Scientist: The target is a thioredoxin domain-containing protein from Bacilli, possibly just one domain of it: MEPFKELPNMNEIEAFVLNHKLAFLFISKPNCSVCHSLLPQIKTVMKQYPQIKTGQVNTDHVPEIAGRYNIFTVPVLILFYQGKEYLREARFVPIAPFNEKIKRIVDGVNN

The starting binder is a nanobody: QVQLQESGGGLVQAGGSLRLSCAASGTDFSDADFGWYRQAPGKEREFVAAIDYLGSTNYADSVKGRFTISRDNAKNTVYLQMNSLKPEDTAVYYCAVQFYSRGLGTWVSYWGQGTQVTVSS

Structure prediction before any mutation:
């Protein structure tokens, strides 16, 4: 699967979350400047963790995601382990603390 | 303990207006984002509107121009002004809040119990 492939509907999003041990969603919309500046930085971080499968969701294309995953504003980043939410970030995402949180979860899952 | 209490729902004729209120209690909400969601019978819950801690708003396309979200930080209350109501706006409307929990080290969210809005043709 291409990293950060856009997931075009709720069925594919739910399948993505359930079919991967570690699944990561980057949730955004086209007219979000914070999203555009953040995504390249998140891509760089997530390259360190090839065991995490990554996808992105455009809320203009999948408006029902807001009710399913409690999306208030964008960007929202969610890491799932075995279909359950383990980490959520919203609005402002400092990269170093984000990476430390991901690393702790990855290390905990392997132990 | 965080609590959200919605009020202001009811029966209204198409073209009419309602104002929903959501009173929040139990913590400091100065850095919280609030939103309104709705769920019609047999459908998934859907996003209606959100207002972030700085007052910036976002709306579902289906309600833009008709609905207005606002907040009163002194009262910890969020409002949804609904104008030009249509039968398809009939749903249970839920208030929701999210904020960063320093104790848990993550973003958390809480939901109200909902208030019924019924729009008759």

How does it sit on the target?

Colleague: Every structure and binding outcome here is computed, and none is measured. Numbering runs sequentially along each chain, with no antibody scheme.

The binder's Tyr37, Ala50, Ala96 and Gln98 gather around Phe72, on a target loop. Target Arg91 forms a salt bridge with binder Asp33, hydrogen-bonds to the backbone of binder Asp31 and rests against binder Tyr53. In the binder's CDR3 loop, Trp107 lies along target Arg88 to Arg91, and Tyr100 hydrogen-bonds to target Lys101. From the framework, Phe47 and Trp111 meet target Ala66 and Asn70, respectively.

Scientist: With that design as the reference, what does Asp33Met do in the binder's CDR1?

Colleague: Predicted binding is weaker. Aspartate pairs with target Arg91, whereas the methionine variant has no reliable placement. A neutral side chain cannot keep that salt bridge, which probably explains the loss.

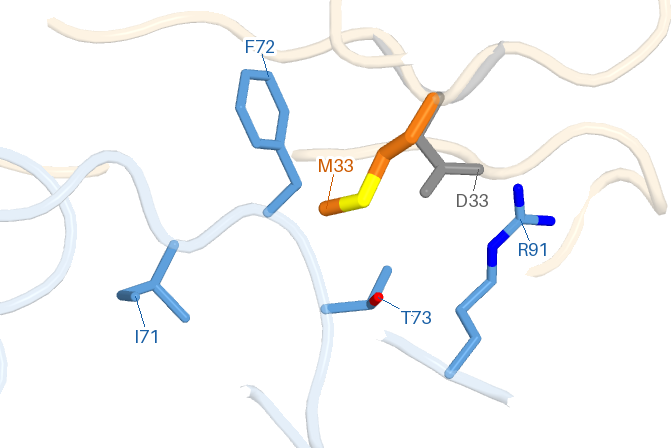
Asp33Met overlaid on the reference pose near target Phe72 and Arg91, with the old side chain gray, the new one orange and target residues blue. Throughout, dashed lines are the polar contacts of just the one model drawn; the text counts only contacts that most of the models share.

Scientist: What about Val97Lys/Gln98Leu, in CDR3?

Colleague: The pair weakens predicted binding. In the reference, binder Val97 grazes target Phe72 and Gln98 packs against it; the variant's pose is uncertain. Either the added charge or the lost amide could be responsible.

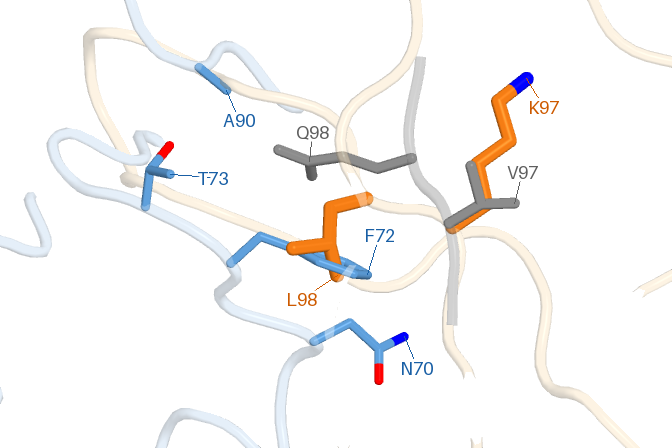
Val97Lys/Gln98Leu overlaid on the reference pose, near target Asn70 and Phe72.

Scientist: And Asn58Tyr, in CDR2?

Colleague: This variant is predicted to bind more weakly. The asparagine has no consistent partner on the target, and with tyrosine the complex cannot be modelled with confidence. The ring may be too bulky, but the contacts do not settle it.

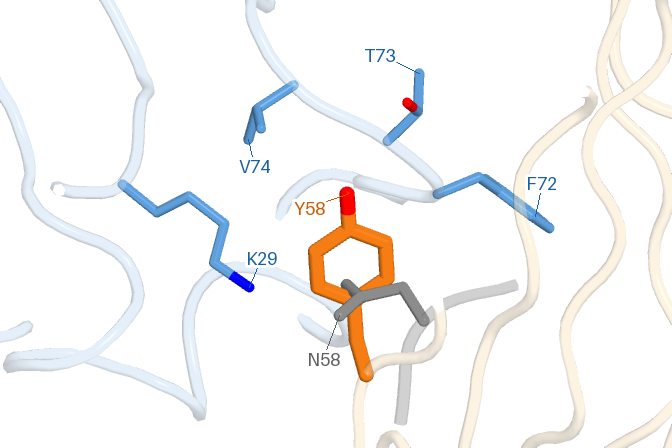
Asn58Tyr with target Lys29, Phe72, Thr73 and Val74.

Scientist: How does Gly103Leu fare?

Colleague: Predicted binding is about the same, so the reference stays. Neither glycine nor leucine steadily engages the target from this CDR3 position, so the extra hydrophobic surface apparently goes unused.

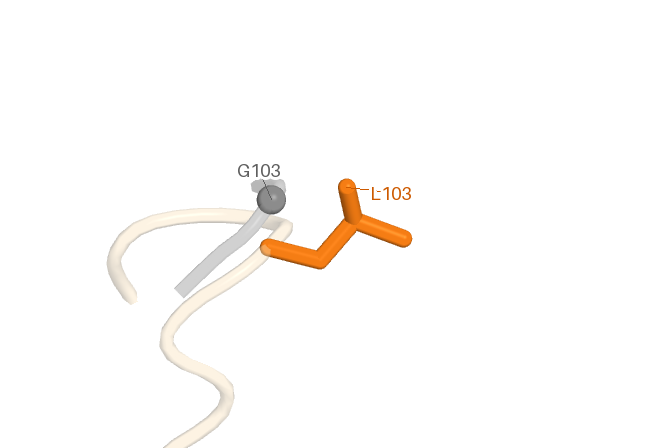
Gly103Leu, with no target residue near enough to draw.

Scientist: What happens with Asp52Thr, in CDR2?

Colleague: Predicted binding is much stronger, and this becomes the reference. Aspartate only brushes target Thr73, while threonine packs against it. Hydrogen bonds also appear from binder Tyr37, Asn58 and Gln98 to the target backbone at Ala66, Phe72 and Asn70, respectively. Trading a charge for a small, neutral, branched side chain plausibly lets this whole face settle closer.

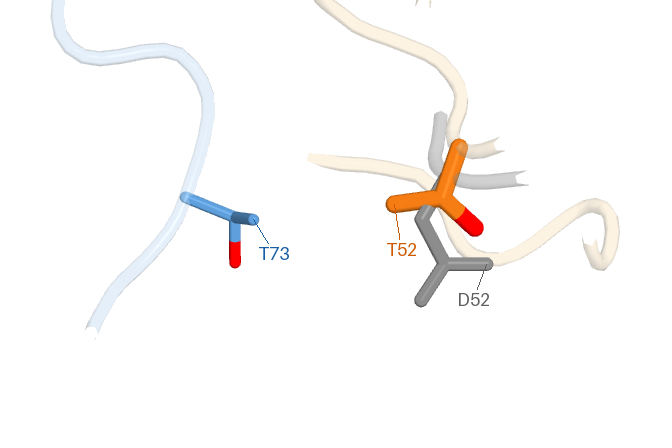
Asp52Thr beside target Thr73.

Scientist: On that new reference, what does Gln98Glu do?

Colleague: It makes predicted binding far weaker. The glutamine lies against target Phe72 and hydrogen-bonds to the backbone of target Asn70; with glutamate, no dependable pose emerges. Glutamate has nearly the same shape but lacks the amide's hydrogen-bond donor, and its charge may be costly to bury.

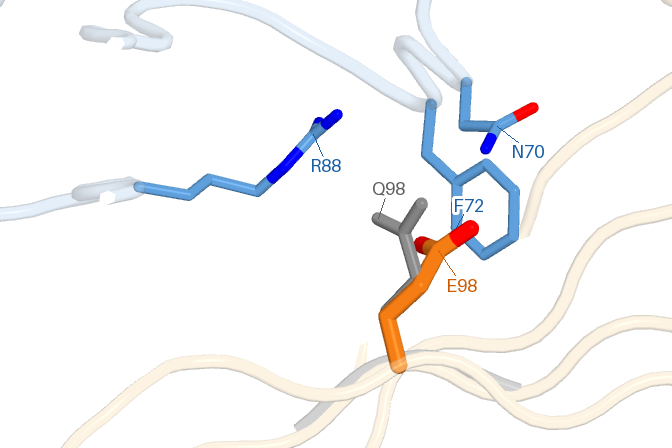
Gln98Glu superimposed on the reference pose, with target Asn70, Phe72 and Arg88.

Scientist: And Asp33Gly/Ala50Arg together?

Colleague: Binding is predicted to be far weaker. Both original residues touch target Phe72 in this reference, and the aspartate also pairs with target Arg91. The variant cannot be placed reliably. Glycine removes the acid, and arginine may crowd the ring, but their effects cannot be separated.

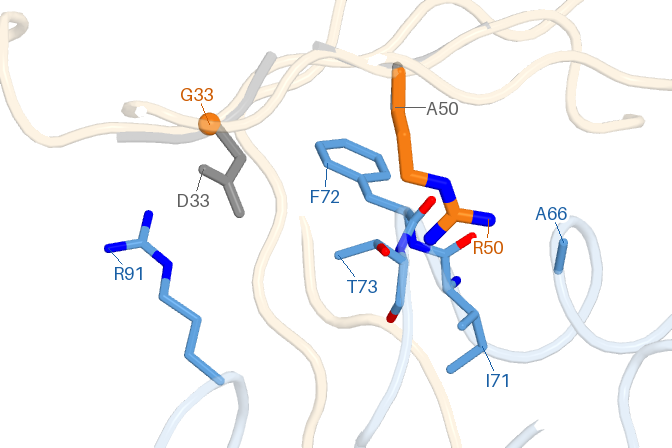
Asp33Gly/Ala50Arg laid onto the reference pose, near target Phe72 and Arg91.

Scientist: What comes of Gly105Ala, in CDR3?

Colleague: Much weaker predicted binding. Glycine makes only glancing contact with target Leu87 and Lys101, and the alanine variant has no trustworthy pose. Those contacts do not explain so large an effect from a methyl group.

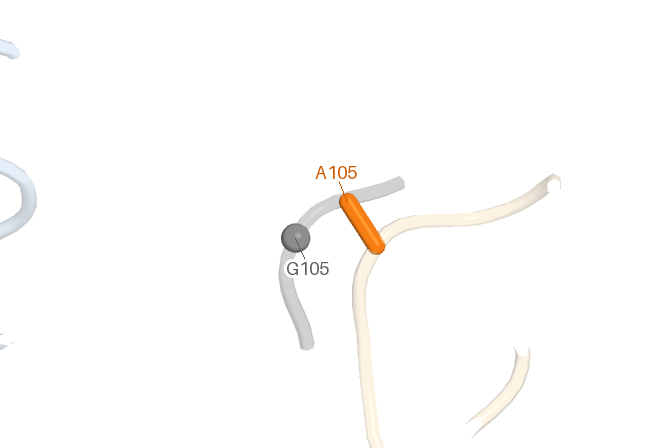
Gly105Ala, with no target residue within drawing distance.

Scientist: How about Leu54Glu/Ser109Thr?

Colleague: Predicted binding is stronger, and both edits pass into the reference. Binder position 54, in CDR2, has no stable target contact before or after, while position 109, in CDR3, skims target Asn70 either way. The contacts leave the gain unexplained, and neither edit can be credited alone.

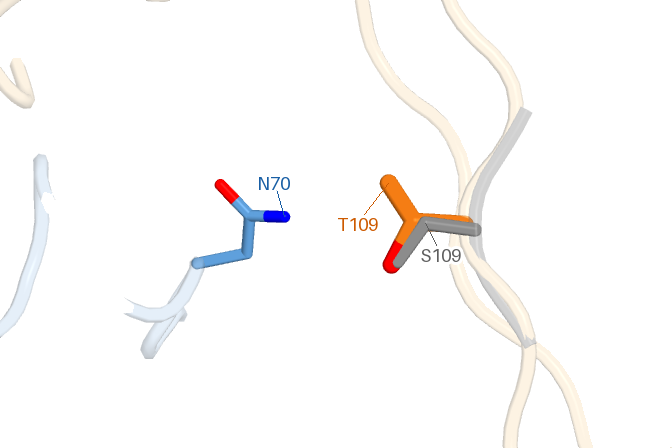
The Ser109Thr edit beside target Asn70.

Scientist: What does Trp107Tyr do?

Colleague: It weakens predicted binding. Tyrosine keeps the backbone-to-backbone hydrogen bond with target Arg88 and still lies along Arg88, Glu89 and Ala90, but it loses the packing against target Arg91. Tryptophan's larger double ring seems better able to span this stretch.

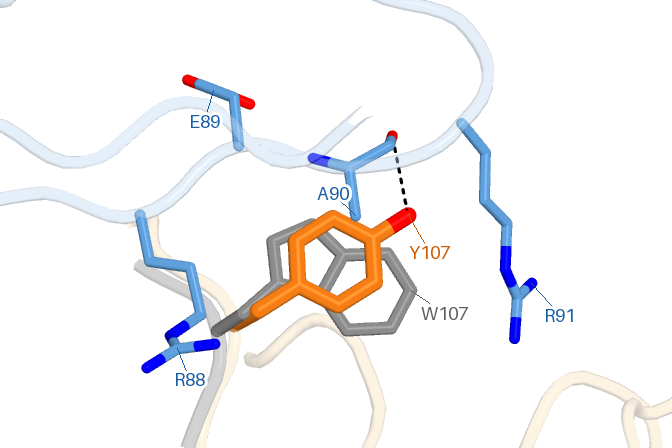
Trp107Tyr with target Arg88, Glu89, Ala90 and Arg91.

Scientist: And Gly105Ile?

Colleague: Modelled binding is weaker than for the reference. Isoleucine rests against target Lys101, which glycine hardly reaches, so more contact is not automatically helpful. A hydrophobic side chain offers nothing to the lysine's charge and may not repay the cost of fitting it into the loop.

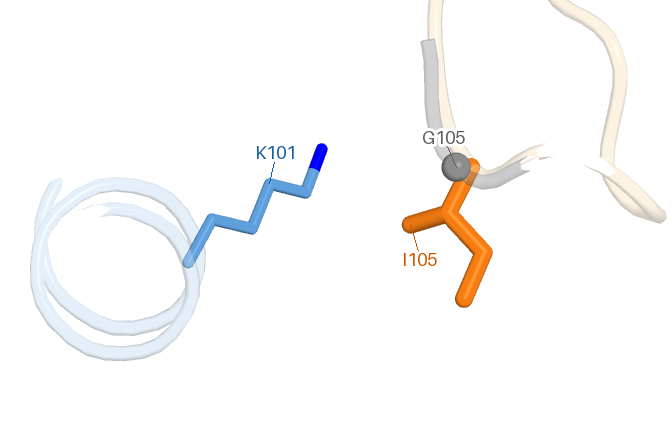
Gly105Ile beside target Lys101.

Scientist: What follows from Thr109Asn?

Colleague: Predicted binding becomes far weaker. Asparagine packs against target Asn70, where threonine only grazes it. However, binder Asn58 and Gln98 lose their hydrogen bonds to the target backbone, and binder Tyr37 switches its bond from target Ala66 to Ile71. The closer local contact appears to disturb the wider network.

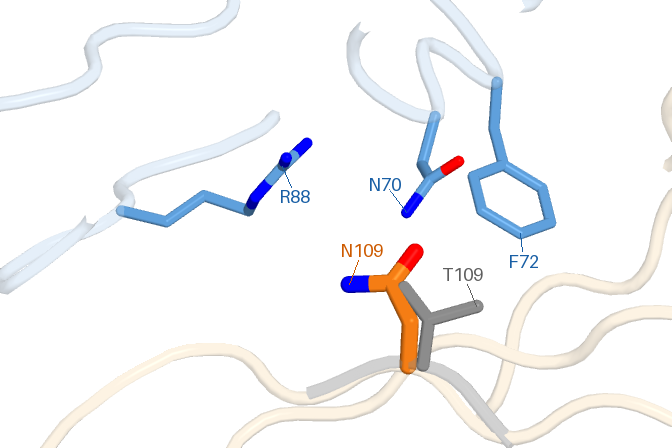
Thr109Asn with target Asn70, Phe72 and Arg88.

Scientist: How does Phe34Leu, in CDR1, compare?

Colleague: It leaves predicted binding essentially unchanged and is not carried forward. Both side chains have only marginal contact with target Phe72. Binder Tyr37 gains a hydrogen bond to the backbone of target Ile71, and binder Arg45 gains one to target Asn70, while binder Asp33 stops packing against target Phe72. These shifts may offset one another.

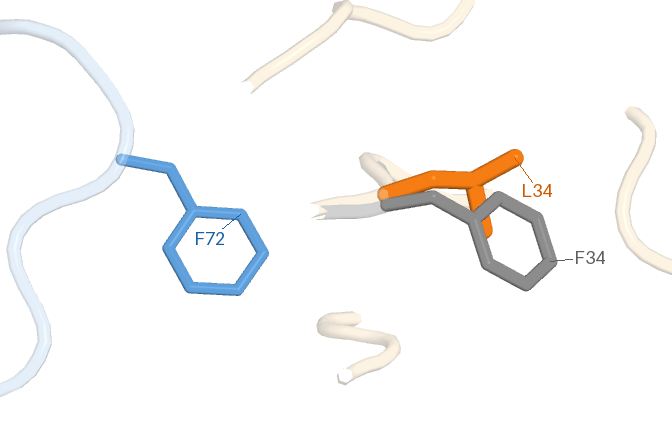
Phe34Leu near target Phe72.

Scientist: What about Asp33Trp?

Colleague: The prediction is for much weaker binding. Tryptophan spreads over target Phe72, Thr73, Ala90 and Arg91, but the salt bridge is gone, and binder Tyr53 no longer rests on that arginine. Broad packing seems a poor substitute for the charge pair.

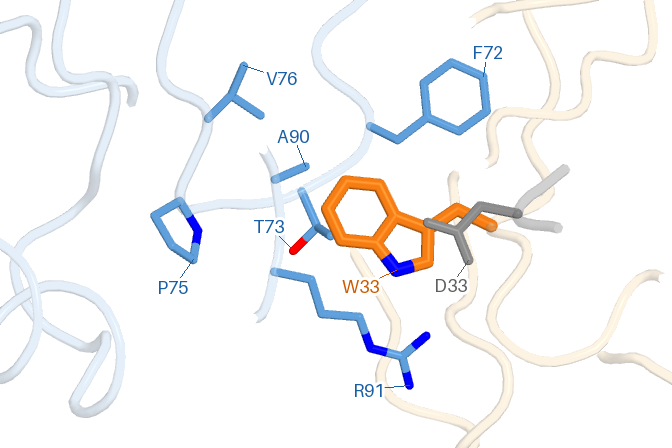
Asp33Trp among target residues including Phe72, Thr73, Ala90 and Arg91.

Scientist: And Val97Phe/Tyr100Asp?

Colleague: Together they give far weaker predicted binding. In the reference, the valine lightly touches target Phe72 and the tyrosine hydrogen-bonds to target Lys101; how the variant sits is unclear. Phenylalanine might crowd the base of CDR3, or aspartate might be too short to reach the lysine despite its complementary charge.

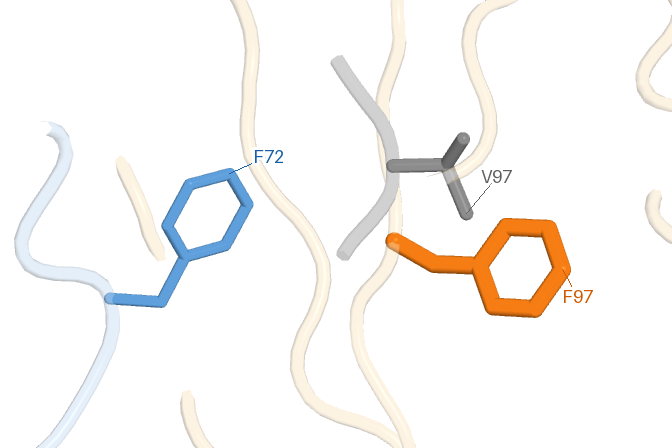
The Val97Phe edit near target Phe72.

Scientist: What is the result of Phe34Arg/Ala96Val?

Colleague: Computed binding is much weaker. Binder position 34 still skims target Phe72, position 96 still packs against it, and binder Phe47 now joins in, so no lost contact accounts for the result. Arginine may disrupt the nanobody's own packing, or valine may take up room the target's ring needs.

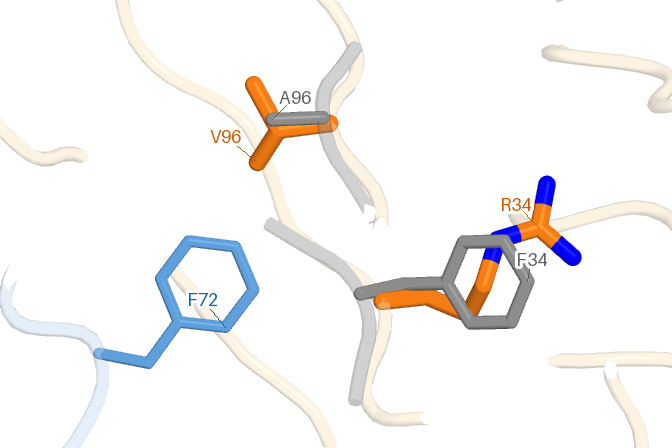
Phe34Arg/Ala96Val with target Phe72.

Scientist: How does Asp33Asn/Tyr100Asn turn out?

Colleague: Predicted binding ends up far weaker. Binder Asn33 merely brushes target Phe72 and Thr73, with no salt bridge to Arg91, and binder Asn100 lacks the tyrosine's bond to target Lys101. Binder Asp31 and Tyr53 also let go of target Arg91, and binder Asn58 loses its bond to the target backbone. A new salt bridge between binder Glu44 and target Arg68 evidently does not compensate. The result fits a need for the acid at position 33, though either edit could contribute.

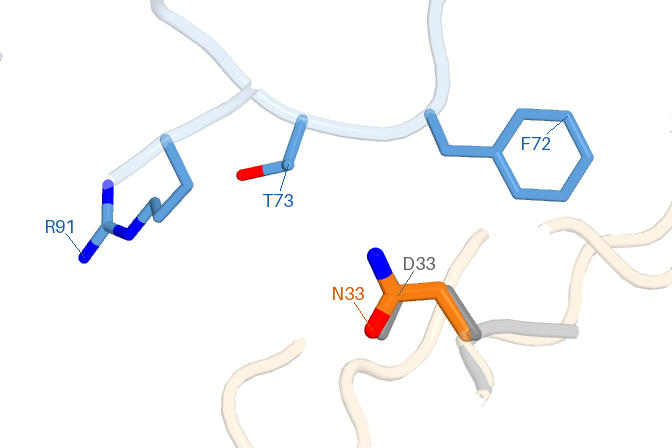
The Asp33Asn edit with target Phe72, Thr73 and Arg91.

Scientist: And Gly105Glu?

Colleague: Predicted binding is stronger, and the edit is kept. Where glycine grazes target Leu87 and Lys101, glutamate forms a salt bridge with target Arg104, and its backbone hydrogen-bonds to Lys101. Both partners are positively charged helix residues. Since alanine and isoleucine each weaken predicted binding here, the benefit probably comes from matching charge rather than filling space.

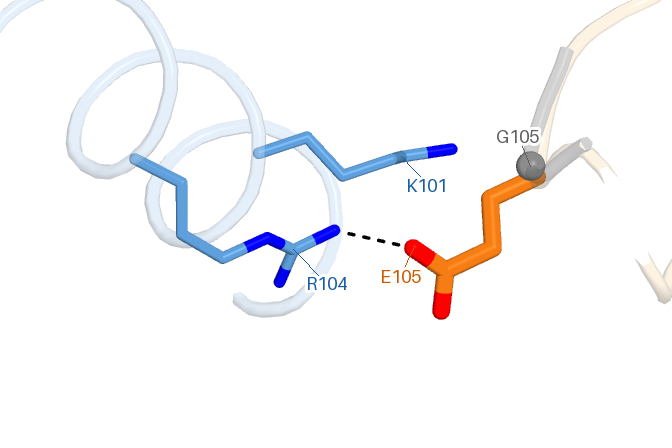
Gly105Glu with target Lys101 and Arg104.

Scientist: Which design comes out best overall?

Colleague: The one carrying Asp52Thr/Leu54Glu/Gly105Glu/Ser109Thr. Its interface is modelled with confidence, and its predicted binding is far stronger than the starting design's. Its sequence is: QVQLQESGGGLVQAGGSLRLSCAASGTDFSDADFGWYRQAPGKEREFVAAITYEGSTNYADSVKGRFTISRDNAKNTVYLQMNSLKPEDTAVYYCAVQFYSRGLETWVTYWGQGTQVTVSS

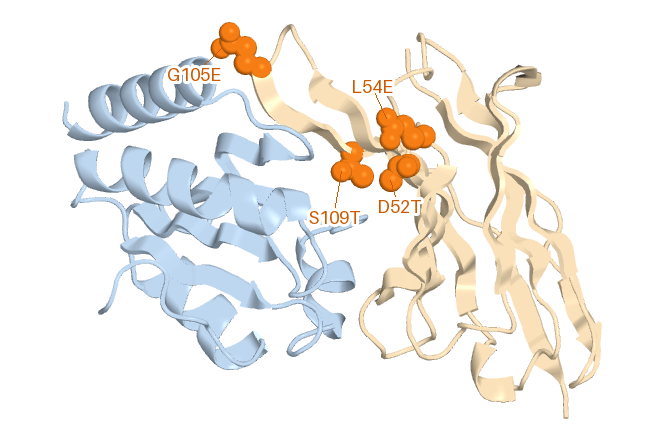
The whole final complex, with the target pale blue, the binder pale orange and side chains that differ from the start as orange spheres.

Scientist: So what does this target want from a binder?

Colleague: The predictions favor a snug, uncharged pocket for target Phe72, lined by binder Tyr37, Gln98 and the small Ala50 and Ala96. Neutral polar side chains at binder positions 37, 58 and 98 hydrogen-bond to the nearby target backbone, and threonine suits position 52, beside target Thr73. The binder's Arg45, Phe47 and Trp111 add framework contacts.

They also favor acids where a positive partner is in reach: binder Asp33 for target Arg91, and binder Glu105 for target Arg104. Tryptophan is preferred to tyrosine at binder position 107, covering target Arg88 to Arg91. In the best design, binder Thr106 also hydrogen-bonds to the backbone of target Arg88, and binder Tyr100 keeps its bond to target Lys101.

In the binder, the predictions argue against replacing Asp33, putting an acid at 98, tyrosine at 58 or asparagine at 109, and using a nonpolar side chain at 105. Added bulk or positive charge around the pocket also looks unfavorable, though that evidence comes from paired edits. Extra packing is not favored when it costs the existing salt bridge or the hydrogen bonds to the target backbone.